The target is an ABM domain-containing protein from a Marinimicrobia bacterium.

Target sequence: MSCIVIADFFVKPGGSEEFMEWANNDIFPGTRDYEGNVSIEAYVNQDDENQITFYEEWESRKHHEVYLEFRGTDGTMDYIEKMSENPPNIRYFDK

Starting antibody Fv, numbered sequentially along each chain: VH: EVKLVESGGGLVKPGGSLKLSCAASGFTISSSTMSWIRQTPEKRLEWVATIPAVGDFTYYPDSVKGRFTISKDNARNTLYLQMSSLRSGDTALYYCTRLDERKGAMDVWGQGTTVTVSS VL: DVLMTQTPLSLPVSLGDQASISCRSSQSSPLGDGSGSLEWYLQKPGQSPKLLIYKVSNRASGVPDRFSGSGSGTDFTLKISRVEAEDLGVYYCFQLLYRSATFGSGTKLEIK

Here is the predicted structure of the unmutated complex.
């Protein structure tokens, strides 16, 4: 029933601290309030400091897709593009 | 109470410029996605510009891109639309709107300010 | 840019009738199925537009349950199960796609 979302971000060298602060301070409070969000946390890869992973749980994949469309309208996706070497990779899993 | 009040409309000749203002009260525009929407004399609604809550980006349809600039003054809690190279097709009632983060929709509209582009 | 085709342009009804308004987008959403970005607005005479439906099917605060929205992809519908006098006005669909936004042309709901 619930869905795990793993989103990998590939941040430009030197940008990971800013990206983590932005995510935790500017984005995640809104995400945690969004319909269908159960949890979200961000982690920096110990083997590659420029790789950041969001580990998310949602009530369904549809809830995440609706949320993602919203984030496409508020500047978030353009900010991610600016901060990133490569597009993010998003994967969905059963819990 | 959340409120938006537009001003700065008027009569201008083709090729002219005009700057619209939208004063916000009851919320902080610095953390909000804001838009300008216009209504033509034929009553069509047209999206004109968006300045999102996140980042320094602005978005426009091709019909006004390069001619119009949306901006915020956070200290004055005021949204602006700088219009240049105005055409008769820009004649409209210009609304300021706020996007509600949870709904993803424009839940607050002002009363509008009229721009007339005429020789 | 995205084109939103709204039909009909004028919808004459008797009070108590069902009404149905269609909205079709020229493009699919690149981020999802379009359901997170499709809205309906009602503009009554002399007023600014007001939000009626967001995310395809969610009624805004104070909107009666006789209003229902549906659809996905490129095709969306607003239905009114029993039209009342307070429902008269112009209905606009609106879709916010990644980096662009478009209103439909409007549907005037009026008494026969």
């Amino acid at each position: 029933m619930s869905c795990i979302v793993i989103a990998d971000f590939f941040v430009k060298p030197g940008g990971s601290e800013e990206f983590m602060e932005w995510a935790n301070n500017d984005i995640f409070p809104g995400t945690r309030d969004y319909e269908g969000n159960v949890s979200i946390e961000a982690y920096v890869n110990q083997d590659d400091e420029n790789q950041i992973t969001f580990y998310e749980e949602w009530e369904s994949r549809k809830h995440h897709e609706v949320y993602l469309e919203f984030r496409g309208t508020d500047g978030t996706m353009d900010y991610i593009e600016k901060m990133s070497e490569n597009p993010p990779n998003i994967r969905y899993f059963d819990k | 109470e959340v409120k938006l009040v537009e001003s700065g409309g008027g009569l201008v000749k083709p090729g002219g410029s005009l700057k619209l203002s939208c004063a916000a009260s009851g919320f902080t525009i610095s953390s909000s996605t804001m838009s300008w929407i216009r209504q033509t004399p034929e009553k069509r609604l047209e999206w004109v510009a968006t300045i999102p809550a996140v980042g320094d980006f602005t978005y426009y349809p091709d019909s006004v891109k390069g001619r119009f600039t949306i901006s915020k003054d956070n200290a004055r809690n005021t949204l602006y639309l700088q219009m240049s190279s105005l055409r008769s097709g820009d004649t409209a009632l210009y609304y300021c709107t706020r996007l509600d983060e949870r709904k993803g929709a424009m839940d607050v509209w002002g009363q509008g300010t009229t721009v007339t582009v005429s020789s | 840019d995205v084109l939103m085709t709204q039909t009909p342009l004028s919808l004459p009804v008797s009070l108590g009738d069902q009404a149905s308004i269609s909205c079709r987008s020229s493009q699919s959403s690149p981020l999802g199925d379009g359901s997170g970005s499709l809205e309906w607005y009602l503009q009554k005479p002399g007023q600014s537009p007001k939000l009626l439906i967001y995310k395809v099917s969610n009624r805004a605060s104070g909107v009666p349950d006789r209003f229902s929205g549906s659809g996905s992809g490129t095709d969306f519908t607003l239905k009114i199960s029993r039209v009342e006098a307070e429902d008269l006005g112009v209905y606009y669909c609106f879709q916010l796609l990644y980096r662009s936004a478009t209103f439909g042309s409007g549907t005037k709901l009026e008494i026969k």

All structures and outcomes here are computed predictions about the interface, not measurements.

## Light-chain Gly32

Q: What does light-chain Gly32→Asn do in CDR-L1?

A: The mutant underperforms the starting design in silico. Gly32 makes a backbone hydrogen bond to target Glu69, whereas the mutant cannot be placed reliably on the target. A side chain here may disturb the loop's shape.

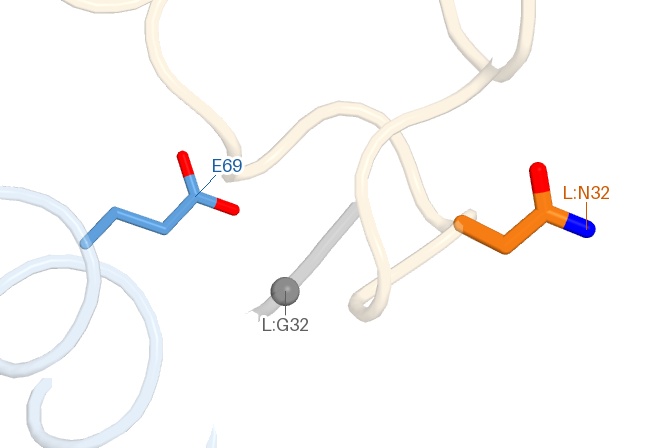
Light-chain Gly32→Asn near target Glu69, overlaid on the earlier pose, with the old side chain gray, the new one orange and target residues blue. Each close-up shows one of several predicted models, with close polar atoms joined by dashes; a bond that most other predictions lack is treated as absent in the text.

## Heavy-chain Pro52

Q: How does heavy-chain Pro52→Arg fare in CDR-H2?

A: It is expected to be a weaker binder. Proline rests against target Asp74 and Gly75, and arginine yields no dependable pose. Despite the acid nearby, this spot may be too tight for a long side chain.

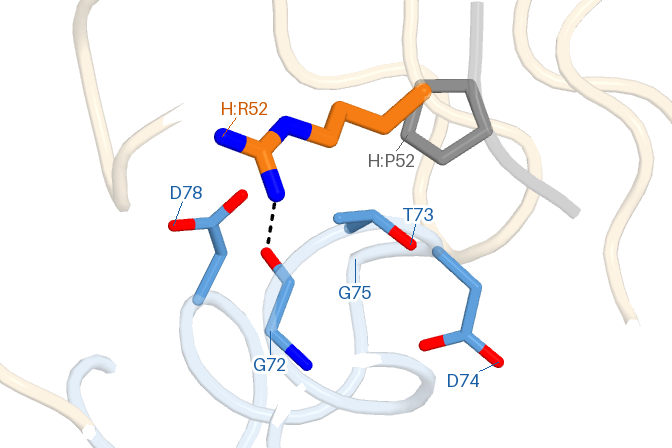
Heavy-chain Pro52→Arg beside target Asp74, Gly75 and Asp78.

## Light-chain Gly36

Q: What about light-chain Gly36→His in CDR-L1?

A: This underperforms in silico. Gly36 also hydrogen-bonds to target Glu69 through its backbone. The mutant's placement is uncertain, perhaps because a ring crowds the turn around that glutamate.

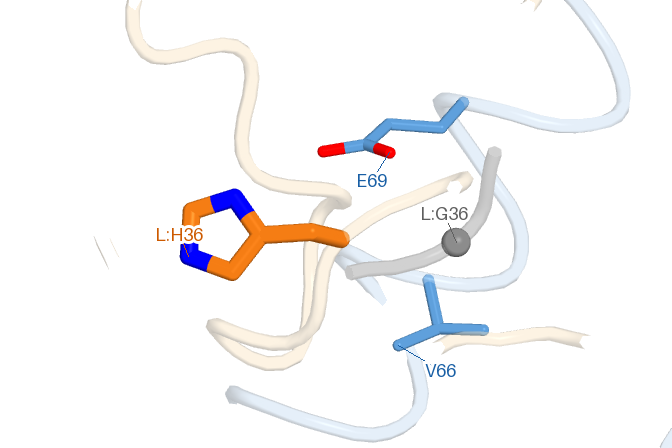
Light-chain Gly36→His near target Val66 and Glu69, overlaid on the earlier pose.

## Positions 59, 33 and 98

Q: What follows from combining heavy-chain Tyr59→Asn with light-chain Asp33→Lys and Tyr98→Gly?

A: Weaker binding is predicted, with no reliable pose. Both tyrosines hydrogen-bond to target Asp78, and Tyr98 also lies against target Gly72 and Met77. Light-chain Asp33 forms a salt bridge with target Lys62, which a lysine would tend to repel. Any of these changes could be responsible.

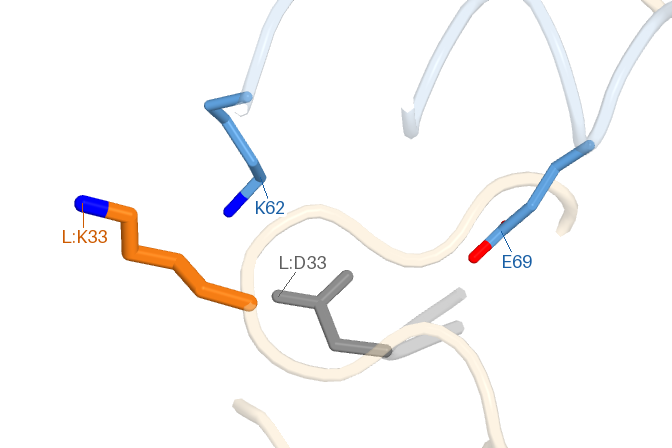
Light-chain Asp33→Lys near target Lys62 and Glu69, overlaid on the earlier pose.

## Positions 54, 57 and 32

Q: How do heavy-chain Val54→Asp and Phe57→Gly do alongside light-chain Gly32→Ala?

A: Together they underperform in silico, leaving the pose unresolved. Val54 nestles among target Trp22, Asp74, Gly75, Thr76 and Tyr79, while Phe57 covers target Asp78, Tyr79 and Lys82. Burying a charge and deleting a ring are plausibly costly, but cannot be separated from the change to the Glu69-binding glycine.

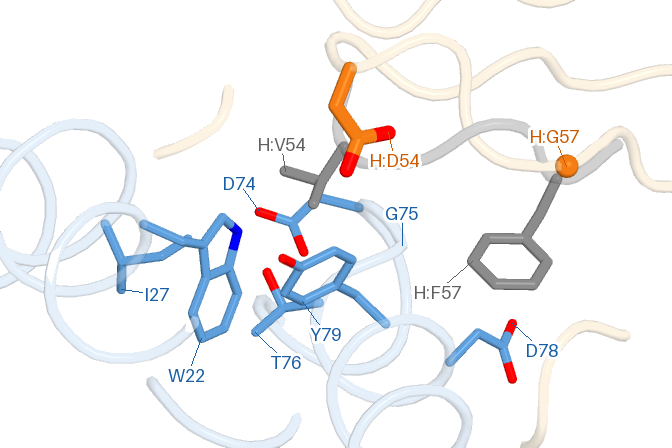
Heavy-chain Val54→Asp and Phe57→Gly near target Trp22, Asp74 and Tyr79, overlaid on the earlier pose.

## Light-chain Asp33

Q: What does light-chain Asp33→Asn do alone?

A: It is expected to be a weaker binder, and no trustworthy pose emerges. Asparagine keeps the shape but drops the charge. Pairing with target Lys62 apparently matters more than the repulsion from nearby target Glu69.

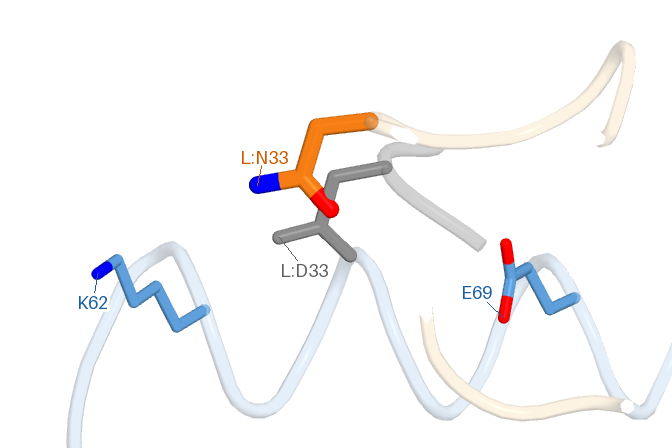
Light-chain Asp33→Asn with target Lys62 and Glu69.

## Light-chain Tyr98

Q: What happens with light-chain Tyr98→Phe in CDR-L3?

A: It outperforms the starting design in silico and becomes the running best. The ring stays against target Gly72 and Met77, and now touches target Asp78 instead of hydrogen-bonding to it. The hydroxyl seems dispensable, perhaps because its bond barely repays the cost of shedding water.

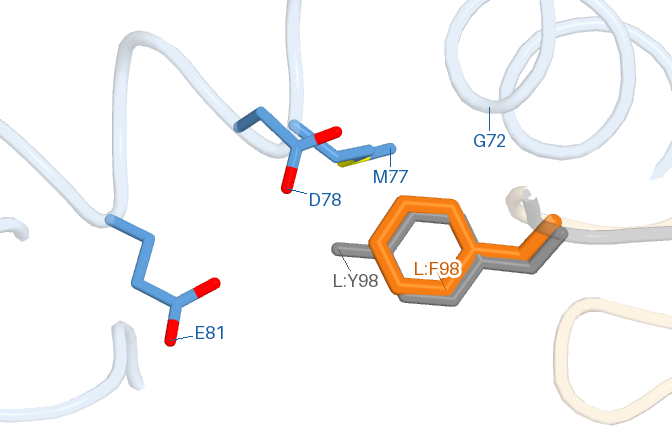
Light-chain Tyr98→Phe among target Gly72, Met77, Asp78 and Glu81.

## Light-chain Asp33 with Phe98

Q: How does light-chain Asp33→Asn fare in the new running best?

A: A much weaker binder is predicted. Again the charge that pairs with target Lys62 is gone and the pose is uncertain, reinforcing the case for an acid here.

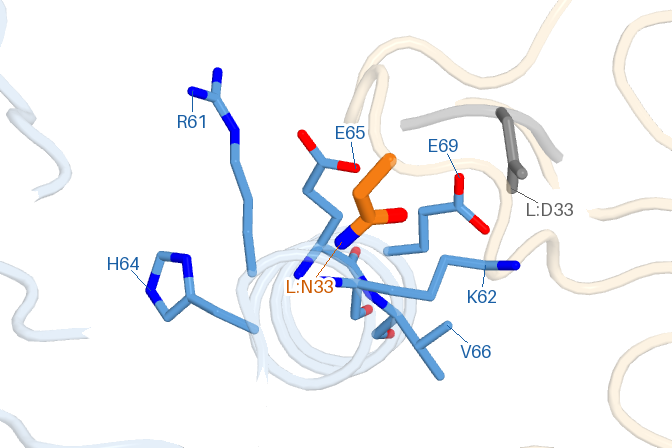
Light-chain Asp33→Asn near target Lys62, Glu65 and Glu69, overlaid on the earlier pose.

## Heavy-chain Leu99

Q: What is the effect of heavy-chain Leu99→Asn in CDR-H3?

A: The mutant outperforms in silico and is carried forward. Leucine only grazes target Phe70 and Thr73, and asparagine makes no consistent target contact. Elsewhere, light-chain Ser35 gains a backbone hydrogen bond to target Glu69 as light-chain Ser37 loses one. Heavy-chain Glu101 leaves target Phe70, and light-chain Phe98 leaves target Asp78. These shifts don't clearly explain the gain.

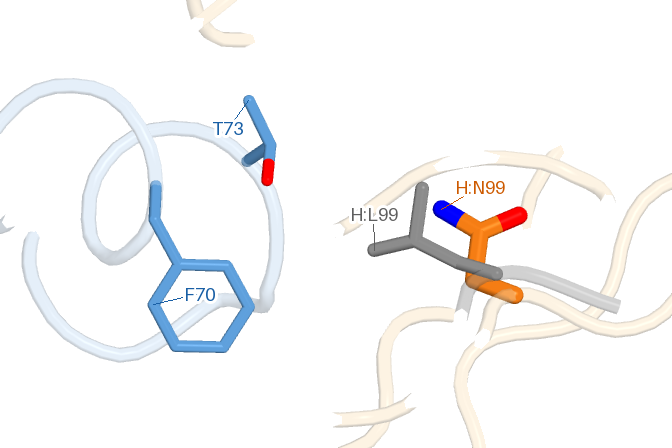
Heavy-chain Leu99→Asn near target Phe70 and Thr73.

## Light-chain Gly34 and Ser35

Q: What do light-chain Gly34→Ser and Ser35→Asn do together?

A: They underperform the running best by a wide margin in silico. Both original residues hydrogen-bond to target Glu69 through their backbones, and Ser35 also bonds to target Lys62. The mutant has no convincing pose, so either larger side chain may be distorting the loop.

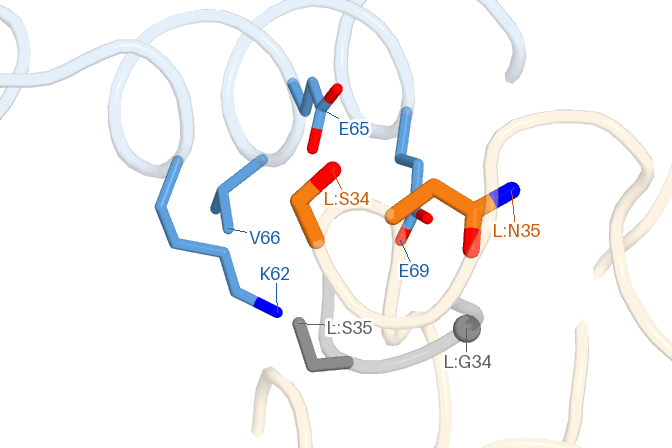
Light-chain Gly34→Ser and Ser35→Asn near target Lys62 and Glu69, overlaid on the earlier pose.

## An aromatic at position 32

Q: How does light-chain Gly32→Tyr compare?

A: It is expected to be a weaker binder. Tyrosine leans on target Glu69 in place of glycine's backbone hydrogen bond, and light-chain Ser29 and Asp33 lose their bonds to Glu69 too. Relief of the Asp33–Glu69 repulsion and a new backbone bond from heavy-chain Arg102 to target Tyr34 apparently don't compensate. As with asparagine, a side chain here seems to upset the loop.

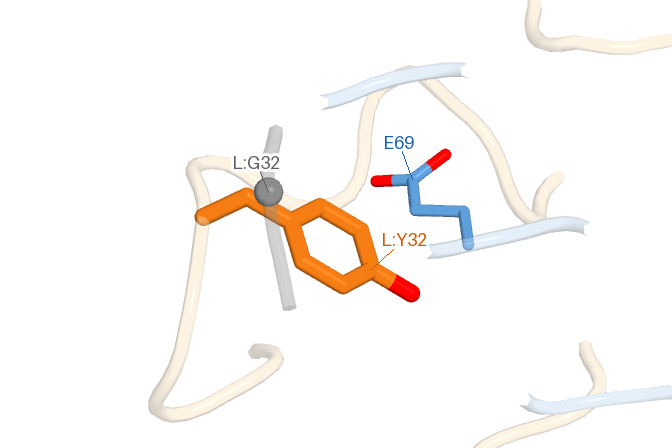
Light-chain Gly32→Tyr beside target Glu69.

## Positions 53 and 98

Q: What comes of heavy-chain Ala53→Arg with light-chain Phe98→Arg?

A: The pair is expected to be a much stronger binder and becomes the running best. Arg53 keeps alanine's backbone hydrogen bond to target Asp74 and adds salt bridges to target Asp26 and Asp74, though it sits near target Arg71. Arg98 retains phenylalanine's contact with target Met77, hydrogen-bonds to its backbone, and pairs with target Asp78 and Glu81. Matching these acidic helical surfaces probably drives the gain, but neither arginine is tested alone.

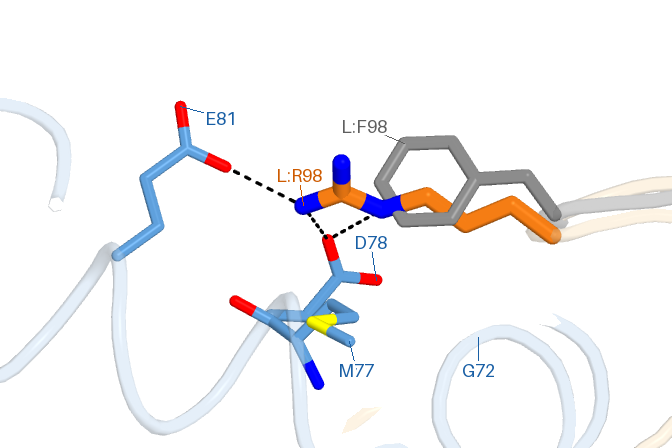
Light-chain Phe98→Arg among target Met77, Asp78 and Glu81.

## Positions 52, 37 and 100

Q: What about heavy-chain Pro52→Ser with light-chain Ser37→Asn and Ser100→Thr?

A: This mutant outperforms in silico, and all three changes carry forward. Ser52 only brushes target Asp74 and Gly75, where proline sat snugly. Asn37 makes fuller contact with target Glu69 than serine did, while position 100 has no lasting target contact either way. The fuller contact may help, but no single change can take the credit.

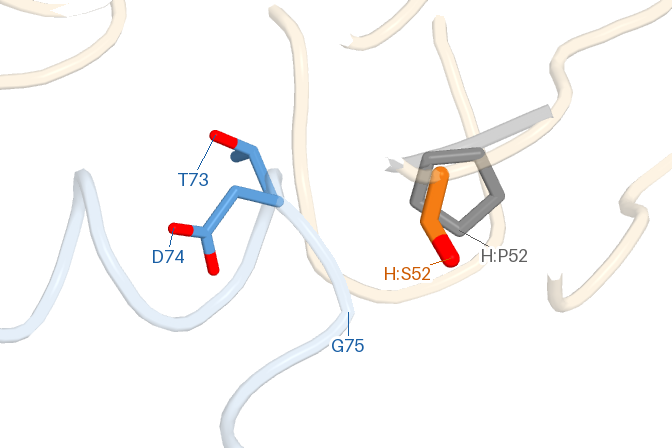
Heavy-chain Pro52→Ser near target Thr73, Asp74 and Gly75.

## Light-chain Leu31

Q: What does light-chain Leu31→Phe do in CDR-L1?

A: It performs about the same in silico, so leucine stays. Phenylalanine keeps the contact with target Glu69 and also reaches target Leu68. There seems to be room for a ring, but little reward.

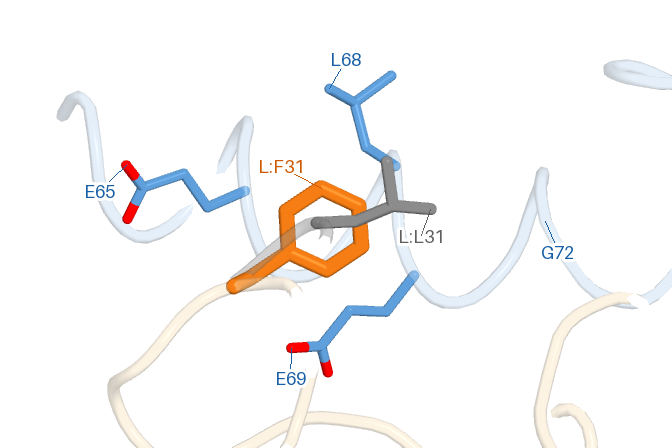
Light-chain Leu31→Phe beside target Leu68 and Glu69.

## Positions 52, 101 and 31

Q: How do heavy-chain Ser52→Pro and Glu101→Gln combine with light-chain Leu31→Phe?

A: The prediction is a weaker binder. Proline settles back against target Asp74 and Gly75, and Phe31 touches target Leu68, Glu69 and Met77. Heavy-chain Asp56 gains a salt bridge to target Lys82, and light-chain Arg98 bonds to the Met77 backbone. However, Gln101 merely grazes target Phe70, whereas glutamate paired with target Arg71 despite nearby target Asp74. Since Phe31 alone is neutral, that lost bridge or the restored proline is the likelier cause.

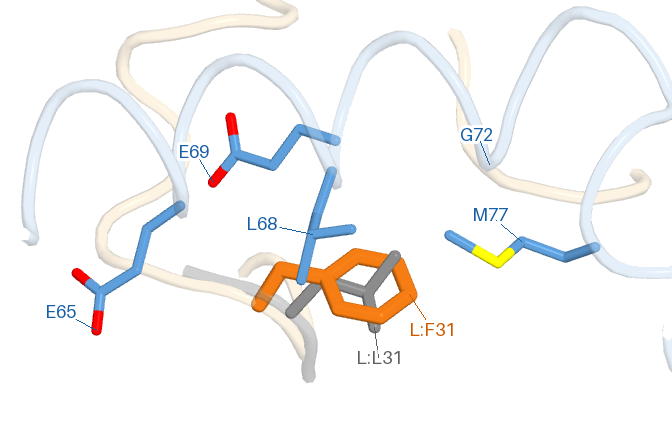
Light-chain Leu31→Phe near target Leu68, Glu69 and Met77.

## What the target wants

The best design overall carries heavy-chain Pro52→Ser, Ala53→Arg and Leu99→Asn, with light-chain Ser37→Asn, Tyr98→Arg and Ser100→Thr. It has a confidently modelled interface and is expected to be a much stronger binder than the starting design.

Final sequence: VH: EVKLVESGGGLVKPGGSLKLSCAASGFTISSSTMSWIRQTPEKRLEWVATISRVGDFTYYPDSVKGRFTISKDNARNTLYLQMSSLRSGDTALYYCTRNDERKGAMDVWGQGTTVTVSS VL: DVLMTQTPLSLPVSLGDQASISCRSSQSSPLGDGSGNLEWYLQKPGQSPKLLIYKVSNRASGVPDRFSGSGSGTDFTLKISRVEAEDLGVYYCFQLLRRTATFGSGTKLEIK

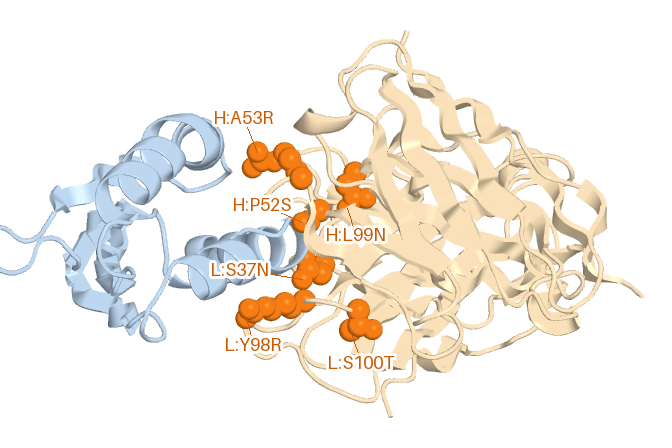
The final complex, with the target pale blue, the binder pale orange and side chains that differ from the start as orange spheres.

The predictions favor positive charge facing the target's acidic patches: heavy-chain Arg53 at Asp26 and Asp74, light-chain Arg98 and Arg99 at Asp78 and Glu81, and heavy-chain Arg102 at target Asp33. They favor an acid at light-chain 33 for target Lys62, and possibly at heavy-chain 101 for target Arg71.

In the models, hydrophobic heavy-chain Val54 and Phe57 cover the patch around target Tyr79, while heavy-chain Tyr59 hydrogen-bonds to target Asp78. These were only changed in combinations, so their individual worth is uncertain.

Around target Glu69, the predictions favor a compact CDR-L1 that binds through its backbone, with glycines at light-chain 32, 34 and 36. They argue against enlarging those glycines, neutralizing light-chain Asp33, or putting a long side chain at heavy-chain 52.